Biochemist: The target is a DUF982 domain-containing protein from Hyphomicrobiales, and the binder is an antibody Fv with one heavy and one light chain, each numbered sequentially.
Target sequence: MGRRFDLKHQDRALKVCVLAVDEAWEFWLCEQGRQLALGARLMIDDAVKAWRAGTEDPFGAACRAIHERLIRGEIVLPDAGDRPLCPE
Starting design: VH: QVQLVESGGGVVQPGRSLRLSCAASGFTFSSYEMHWVRQAPGKGLEWVAVIDQDGSFEYYTDSVKGRFTISRDNSKNTLYLQMNTLRAEDTAVYYCAREGTPEGSTFFYFMDVWGKGTTVTVSS VL: DIQMTQSPSSLSASVGDRVTITCRASQSIYIFLNWYQQKPGKAPKLLIYASSYLESGVPSRFSGSGSGTDFTLTISSLQPEDFATYYCQQYLRYPETFGGGTKVEIK

In silico complex, binder last:
């Protein structure tokens, strides 16, 4: 099941957490186990077809796209102040 | 030589606790998700639990939720399974396993390295 | 939870025979199925991942096929060292689940 991919953005240590939901993988941006935002949704069938065609690793591609959207400000994350100060 | 070695098994009475350890060597332990899988005598494999690289994600099979705790200490290259309130049906060989992926893939997963197992017997 | 139903539970075959083992998932797991081999007294060993891809070092007589709910492991020409129990495993959804196993005995 789902893989966890490390991602740093603006000095925050994030992960992309992948979860199979219905017929899709949902790529959630997470921090310390808490889901912050849905970064992408990928139909499982489409991912399998893409992989069989040899084009690229679908999870890697999705994680790169999420990171690029974060850099461009297209995905809004809650501020650090929405969590307890002094995170672990 | 990638290796996993379990320890801590034994014979205990129902209701008691036992802690299993899995010592890892030959690879960067902190880079891998780790699993526990058990096998009752004469029976098939049963997945027990998983823990991610830094311990921020854990998941358990229903029969052990609330009783077992998976944990890891990356500074000691060691995986643990704390087993509380043991029952006769927990009697099994317990394997630790490393989750691997094919070279260059982030899409497929499997348990590529297994320990030899440690035996837990719960009987009155 | 996804139940994996494996059949047969056991079989006997002669060296050189073609052996087929099946595994059925209670809901679609697409191609997210692995096959493991376990010899008596040993830990399991990965044979096949993603339904049909052989792990490095696995003999080419092993093959896997299937997608969705129905999967097959085939040994094209059974060898004496193939005496073992075989397990399918799905990993699409937690909890991960194994099939009940198929014990292959050499006549």
All structures and binding outcomes discussed here come from a structure prediction model, not from measurement. The first candidate carries two substitutions, heavy S105A and light S52D. How does it fare?

Structural biologist: In the starting design, heavy S105 only grazes the target's D57, and light S52 has no lasting contact. The candidate ranks level with the start, so the start remains the working design. Heavy A105 now rests on the target's W51, while light D52 lightly touches R52. Neither position held much to begin with, which may be why little changes.

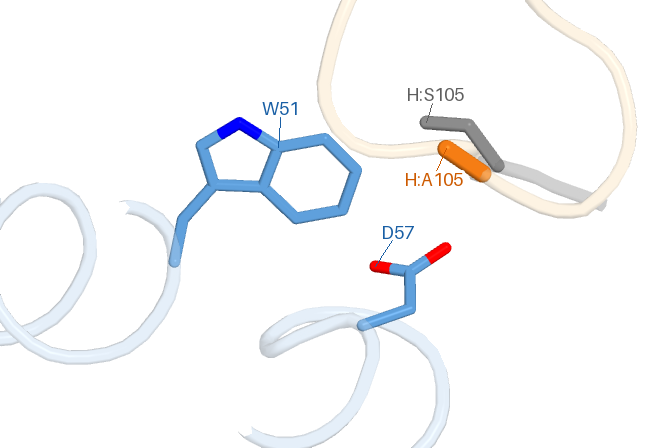
Heavy S105A, with the old side chain in gray, the new one in orange, and the target's W51 and D57 in blue. Each close-up shows one of several predicted models, with close polar atoms joined by dashes; the text follows the consensus of the predictions, so the two can differ.

Biochemist: Next, heavy F107W with light I31V. What do those residues touch?

Structural biologist: Heavy F107 sits in a greasy pocket formed by the target's W25, A47, V48, W51, P58 and F59. Light I31 lies against V48. Predicted binding is essentially unchanged, and the working design stays. W107 reaches the same six residues and V31 keeps V48, so hydrophobic contact is probably preserved at both places.

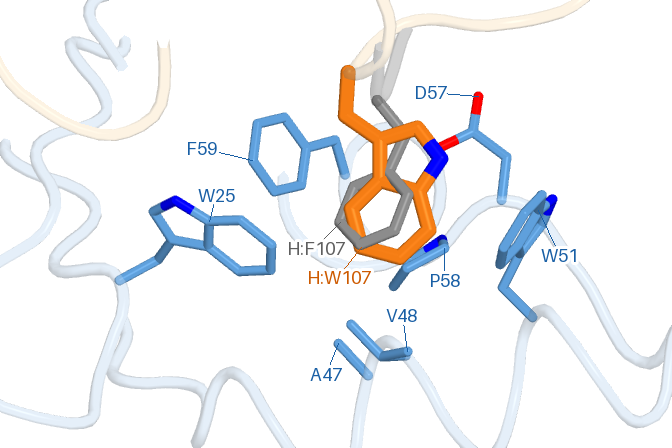
Heavy F107W beside the target's W25, A47, V48, W51, D57, P58 and F59.

Biochemist: What if the pocket residue shrinks and its neighbor turns polar, as in heavy F107I with heavy F108S?

Structural biologist: Heavy F108 lies against the target's W51, next to the pocket F107 fills. This candidate also ranks about even, and the substitutions aren't kept. I107 loses V48 and P58 but still meets W25, A47, W51 and F59, and S108 stays on W51. Heavy S105 and light I31 and A50 also reach W51, which may compensate.

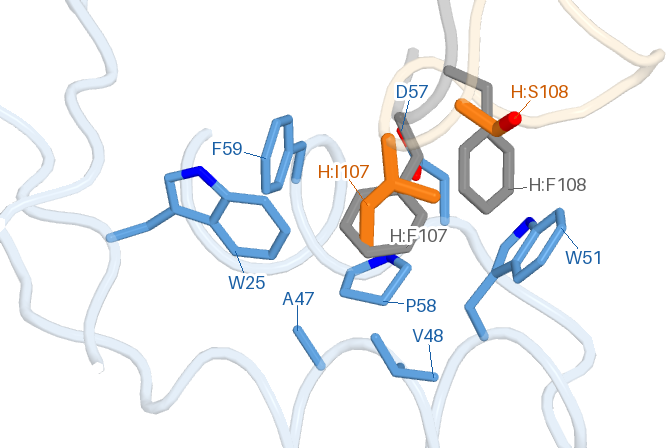
Heavy F107I and F108S near the target's W25, A47, V48, W51, D57, P58 and F59.

Biochemist: Now heavy D52W and heavy T106L.

Structural biologist: Heavy D52 forms a salt bridge with the target's K15. Heavy T106 touches F5 and hydrogen-bonds to D57 through both its backbone and its side chain. The pair makes a poorer predicted binder, so the working design is unchanged. W52 lies on R4, C17 and L19, and L106 keeps F5 and the backbone bond but not the side-chain one. Tryptophan has no charge to offer K15, a likely part of the cost.

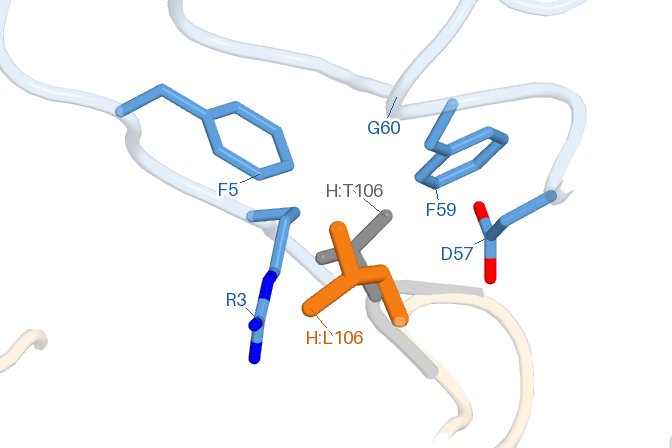
Heavy T106L with the target's R3, F5, D57, F59 and G60.

Biochemist: Heavy S105I and heavy F107R put a charge where the phenylalanine was. The old contacts are the ones you've described: a graze on D57, and the six-residue pocket. What happens?

Structural biologist: The modelled interface deteriorates badly, and both substitutions are dropped. R107 retains only the target's W51, I105 finds nothing lasting, and neighboring T106 loses both hydrogen bonds to D57. An arginine's charge probably suits that greasy pocket poorly, though I105 could share the blame.

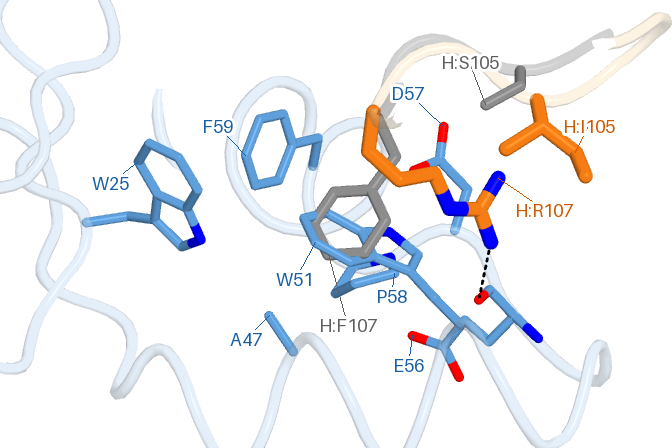
Heavy S105I and F107R near the target's W25, A47, W51, E56, D57, P58 and F59.

Biochemist: A gentler pair is heavy T106S with light Y53N. T106 holds F5 and D57, but what does light Y53 do?

Structural biologist: Light Y53 rests on the target's W51. The candidate ranks on a par with the working design, which stays in place. S106 keeps F5 and both hydrogen bonds to D57 and also touches F59, while N53 hardly meets W51. Serine retains threonine's hydroxyl, which fits the preserved bonding.

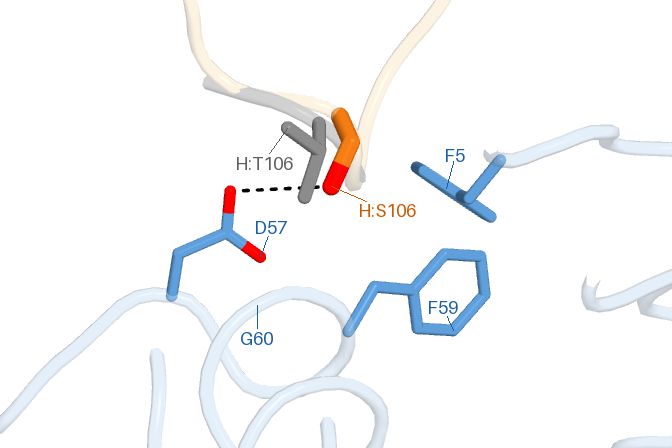
Heavy T106S with the target's F5, D57, F59 and G60.

Biochemist: And a large aromatic at the same position, heavy T106F, together with heavy S56L?

Structural biologist: Heavy S56 hydrogen-bonds to the target's K15 in the working design. Again there's no real difference in predicted binding, and neither substitution is carried forward. F106 covers F5, D57 and G60 and keeps the backbone bond, but loses the side-chain one. L56 only brushes K15 and Q32. The added aromatic surface may offset the lost polar contacts.

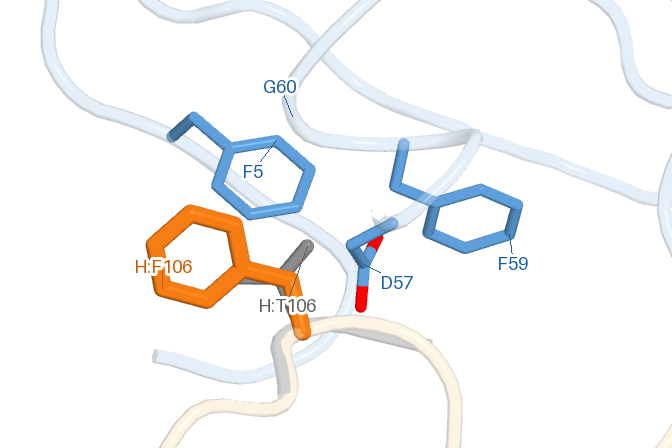
Heavy T106F with the target's F5, D57, F59 and G60.

Biochemist: Heavy D54T and heavy F108Q come next. One removes a charge, the other an aromatic ring.

Structural biologist: Heavy D54 forms a salt bridge with the target's K15, and F108 lies on W51. This is a much poorer predicted binder, and the working design stands. The model gives no reliable placement for the candidate, so its contacts can't explain the drop. Losing the charge that pairs with K15 could contribute, but the two effects can't be separated.

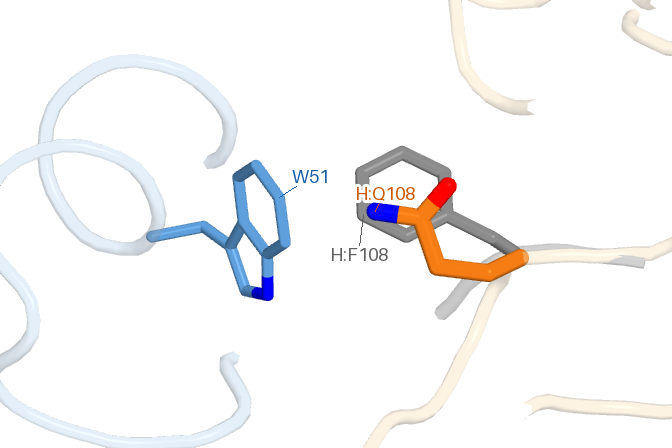
Heavy F108Q, laid onto the earlier design's pose, beside the target's W51.

Biochemist: Could the pocket take a hydroxyl? I mean heavy F107Y, paired with heavy S56G.

Structural biologist: Here F107 fills its pocket and S56 bonds to the target's K15. The candidate ranks lower, and the working design is kept. Y107 touches W25, W51, P58 and F59, and its side chain hydrogen-bonds to the backbone of A47. Contact with V48 goes, however, as does T106's backbone bond to D57, and G56 only skims K15 and G33. Glycine has no side chain to bond with K15, which may be part of the loss.

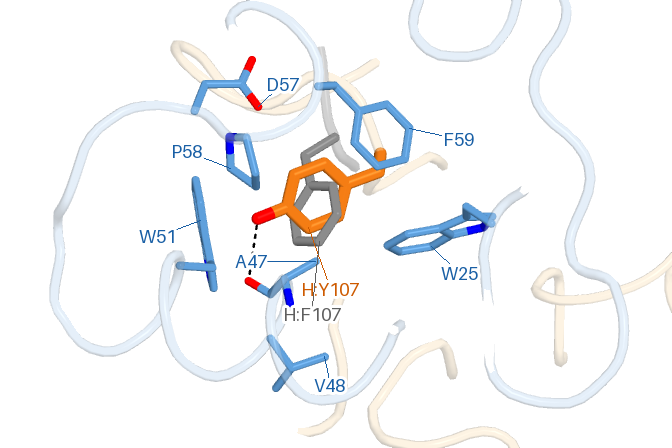
Heavy F107Y near the target's W25, A47, V48, W51, D57, P58 and F59.

Biochemist: Then heavy S56D, which adds a negative charge facing K15, alongside heavy T106S.

Structural biologist: As before, S56 bonds to the target's K15, and T106 holds F5 and D57. This pair is predicted to improve binding, and it becomes the new working design. D56 forms a salt bridge with K15 and touches Q32, S106 keeps all of threonine's contacts, and heavy E33 pairs with R4. Opposite charges at K15 are a plausible reason, though the pair was never split.

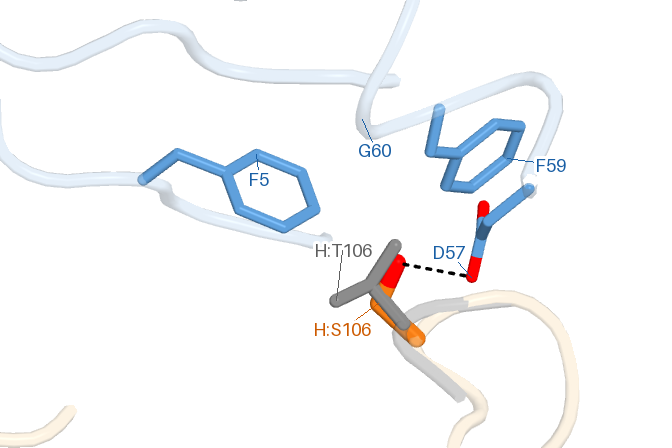
Heavy T106S with the target's F5, D57, F59 and G60.

Biochemist: From that design, heavy E33Q and light L92K. What's at stake?

Structural biologist: Heavy E33 has its salt bridge with the target's R4, and light L92 sits on A20 and W25. The modelled interface deteriorates severely, so both are rejected. No trustworthy pose emerges, and the contacts can't say why. One guess is that glutamine can't replace glutamate's charge opposite R4, but lysine in a greasy spot may matter as much.

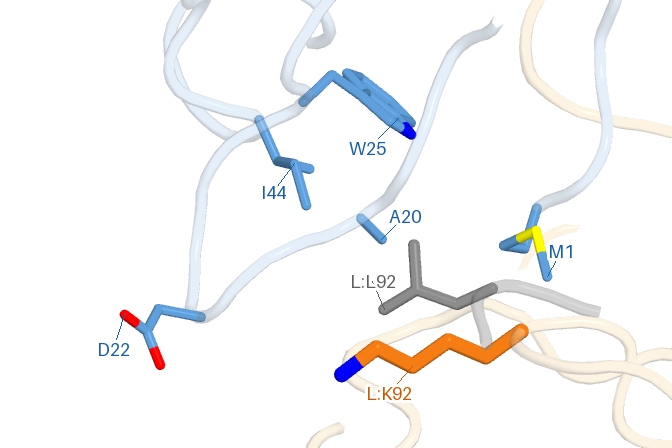
Light L92K near the target's M1, A20, D22, W25 and I44.

Biochemist: Heavy E99K and light R93E reverse two charges at once.

Structural biologist: Heavy E99 makes a salt bridge with the target's R3. Light R93 touches A20, and its side chain hydrogen-bonds to the backbones of A20 and D22. The swap is predicted to impair binding, and the working design holds. Neither new residue keeps a lasting contact. K99 would face R3 with a like charge, a probable contributor.

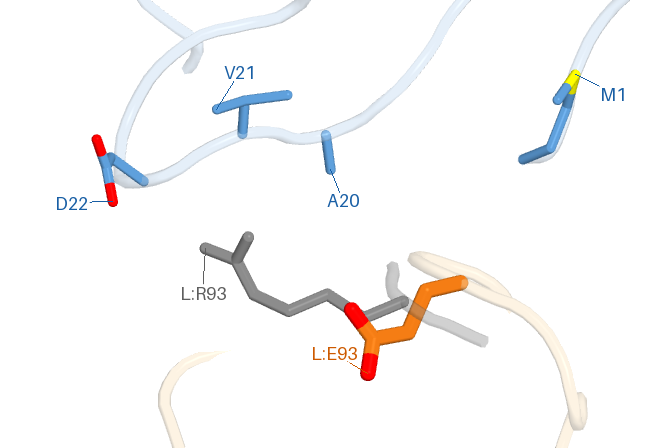
Light R93E with the target's M1, A20, V21 and D22.

Biochemist: Heavy D54A and heavy F108V return to two earlier positions.

Structural biologist: Heavy D54 pairs with the target's K15 but also lies near D6, which has the same charge. F108 still rests on W51. The result is a near tie, with no change to the working design. A54 contacts nothing lasting, V108 stays on W51, and heavy S105 now hydrogen-bonds to W51. Relief from D6 may balance the lost pairing with K15.

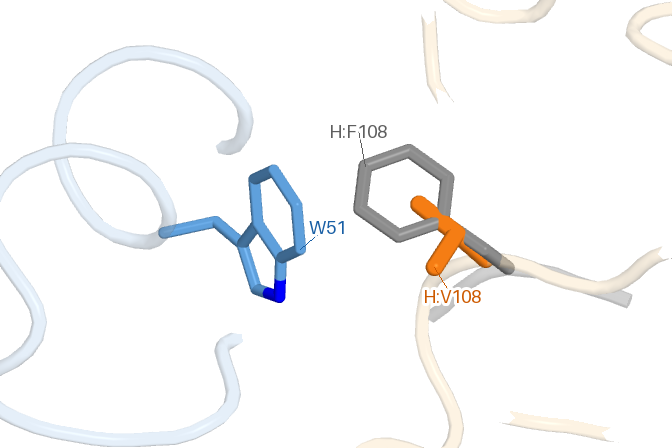
Heavy F108V beside the target's W51.

Biochemist: Heavy S106I gives up a hydroxyl, and light Y91W enlarges an aromatic. Does Y91 do anything beforehand?

Structural biologist: Light Y91 has no lasting contact, while heavy S106 touches the target's F5 and bonds to D57 through backbone and side chain. The candidate is a better predicted binder and becomes the working design. I106 covers F5 and F59 and keeps the backbone bond. W91 lies on R3 and W25, with its own backbone bonding to R3. Added hydrophobic surface is the likely theme, but the gain belongs to the pair.

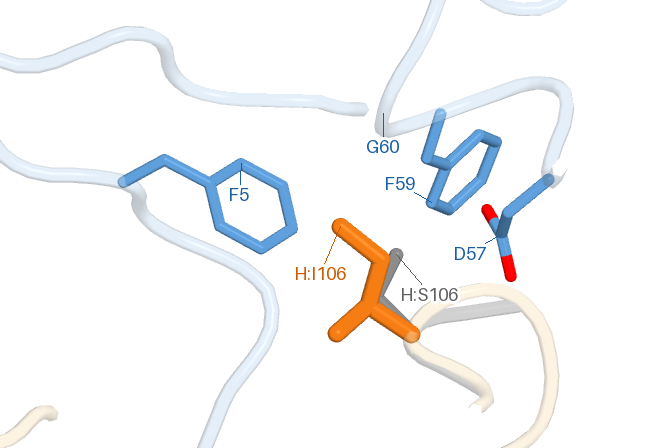
Heavy S106I with the target's F5, D57, F59 and G60.

Biochemist: Now heavy D52N and heavy Y109L.

Structural biologist: Heavy D52 pairs with the target's K15. Heavy Y109 touches G2, R3 and F59, and its side chain hydrogen-bonds to the backbone of G2. Together the changes rank far lower, and the working design survives intact. N52 just grazes R4, L109 keeps G2 and R3 only, and heavy E33 loses its salt bridge with R4. Leucine can't make tyrosine's hydrogen bond, and asparagine lacks aspartate's charge; either could hurt.

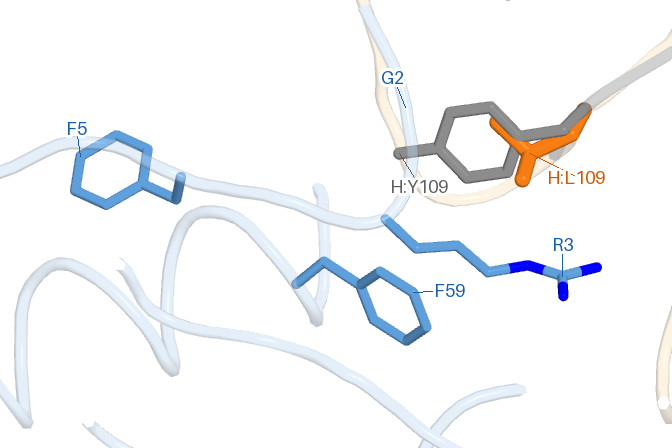
Heavy Y109L with the target's G2, R3, F5 and F59.

Biochemist: What about a small polar residue in the pocket, heavy F107N, with light Y30F?

Structural biologist: F107 still occupies its six-residue pocket, and light Y30 lies on the target's I44 and D45. This candidate is predicted to impair binding, so it goes no further. F30 keeps both of its contacts, but N107 reaches only W51, P58 and F59. Heavy S105 also loses a hydrogen bond to D57. Asparagine is probably too small and polar to fill the space.

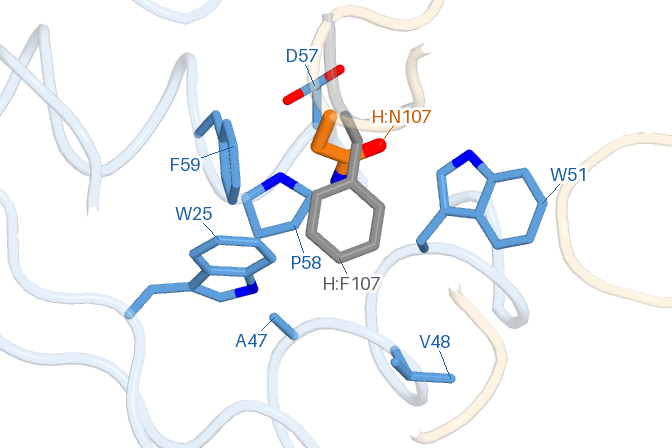
Heavy F107N near the target's W25, A47, V48, W51, D57, P58 and F59.

Biochemist: Heavy I106M and light R93M both bring in methionine.

Structural biologist: Heavy I106 covers the target's F5 and F59 and bonds to D57 through its backbone. Light R93 holds the backbones of A20 and D22. The modelled interface deteriorates, and neither change is adopted. M106 swaps F59 for G60 but keeps the backbone bond, while M93 merely skims A20. Methionine can't supply arginine's hydrogen bonds, a likely share of the loss.

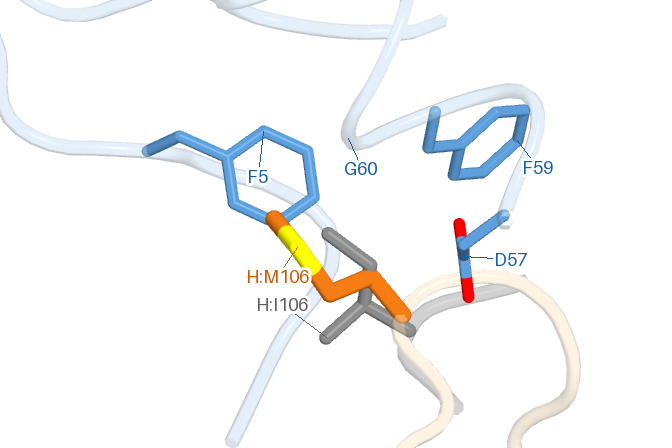
Heavy I106M with the target's F5, D57, F59 and G60.

Biochemist: Finally, heavy F107W again, this time with light I31Q.

Structural biologist: F107 has the same pocket, and light I31 now touches the target's V48 and W51. The candidate ranks lower, leaving the working design as it was. W107 loses W25, and Q31 has only faint contact with V48 and R52. The polar glutamine may suit that greasy patch poorly, since tryptophan with valine at position 31 held level earlier, albeit in the starting design.

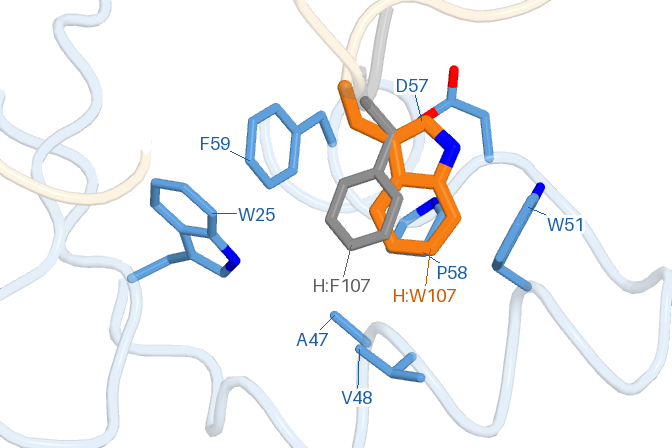
Heavy F107W near the target's W25, A47, V48, W51, D57, P58 and F59.

Biochemist: So which design finishes on top?

Structural biologist: The one with heavy S56D, heavy T106I and light Y91W, which is a better predicted binder than the start.
Final design: VH: QVQLVESGGGVVQPGRSLRLSCAASGFTFSSYEMHWVRQAPGKGLEWVAVIDQDGDFEYYTDSVKGRFTISRDNSKNTLYLQMNTLRAEDTAVYYCAREGTPEGSIFFYFMDVWGKGTTVTVSS VL: DIQMTQSPSSLSASVGDRVTITCRASQSIYIFLNWYQQKPGKAPKLLIYASSYLESGVPSRFSGSGSGTDFTLTISSLQPEDFATYYCQQWLRYPETFGGGTKVEIK

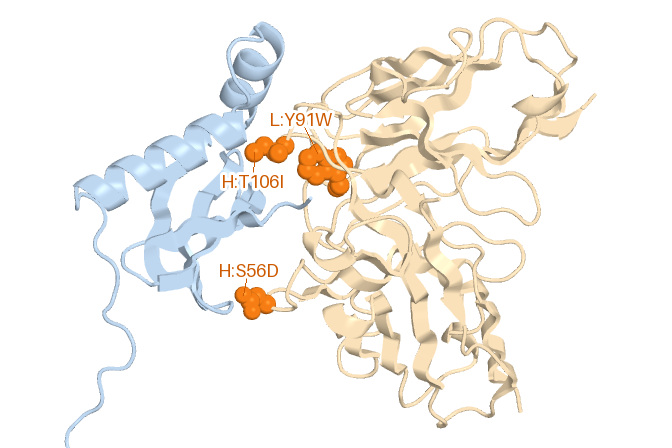
The whole final complex, target in pale blue and binder in pale orange, with the side chains that differ from the start as orange spheres.

Biochemist: What does this target want from a binder?

Structural biologist: The predictions favor a greasy center ringed by charge. Heavy 107 is the anchor, filling the pocket of W25, A47, V48, W51, P58 and F59. Phenylalanine is the safest choice; isoleucine and tryptophan each held level once, while candidates with arginine, asparagine or tyrosine there all ranked lower. Beside it, heavy 108 tolerates serine or valine against W51, but the candidate with glutamine failed badly.

Heavy 106 accepts several side chains near F5, and isoleucine belongs to the best design. Leucine and methionine appeared only in poorer candidates, each with a second change that may be responsible.

The target's K15, R3 and R4 call for negative charge: aspartate at heavy 52 and 56, glutamate at heavy 33 and 99. Heavy D54 looks less essential, since alanine there held level. On the light chain, the predictions favor keeping R93 for the backbones of A20 and D22, a hydrophobic residue at 31 and 92, and tryptophan at 91. Heavy Y109 is also worth keeping for G2.

What to avoid is charged or small polar residues in the central pocket, and lost or reversed charge opposite the basic residues. Most of these substitutions were tried in pairs, so the lessons for single positions remain tentative.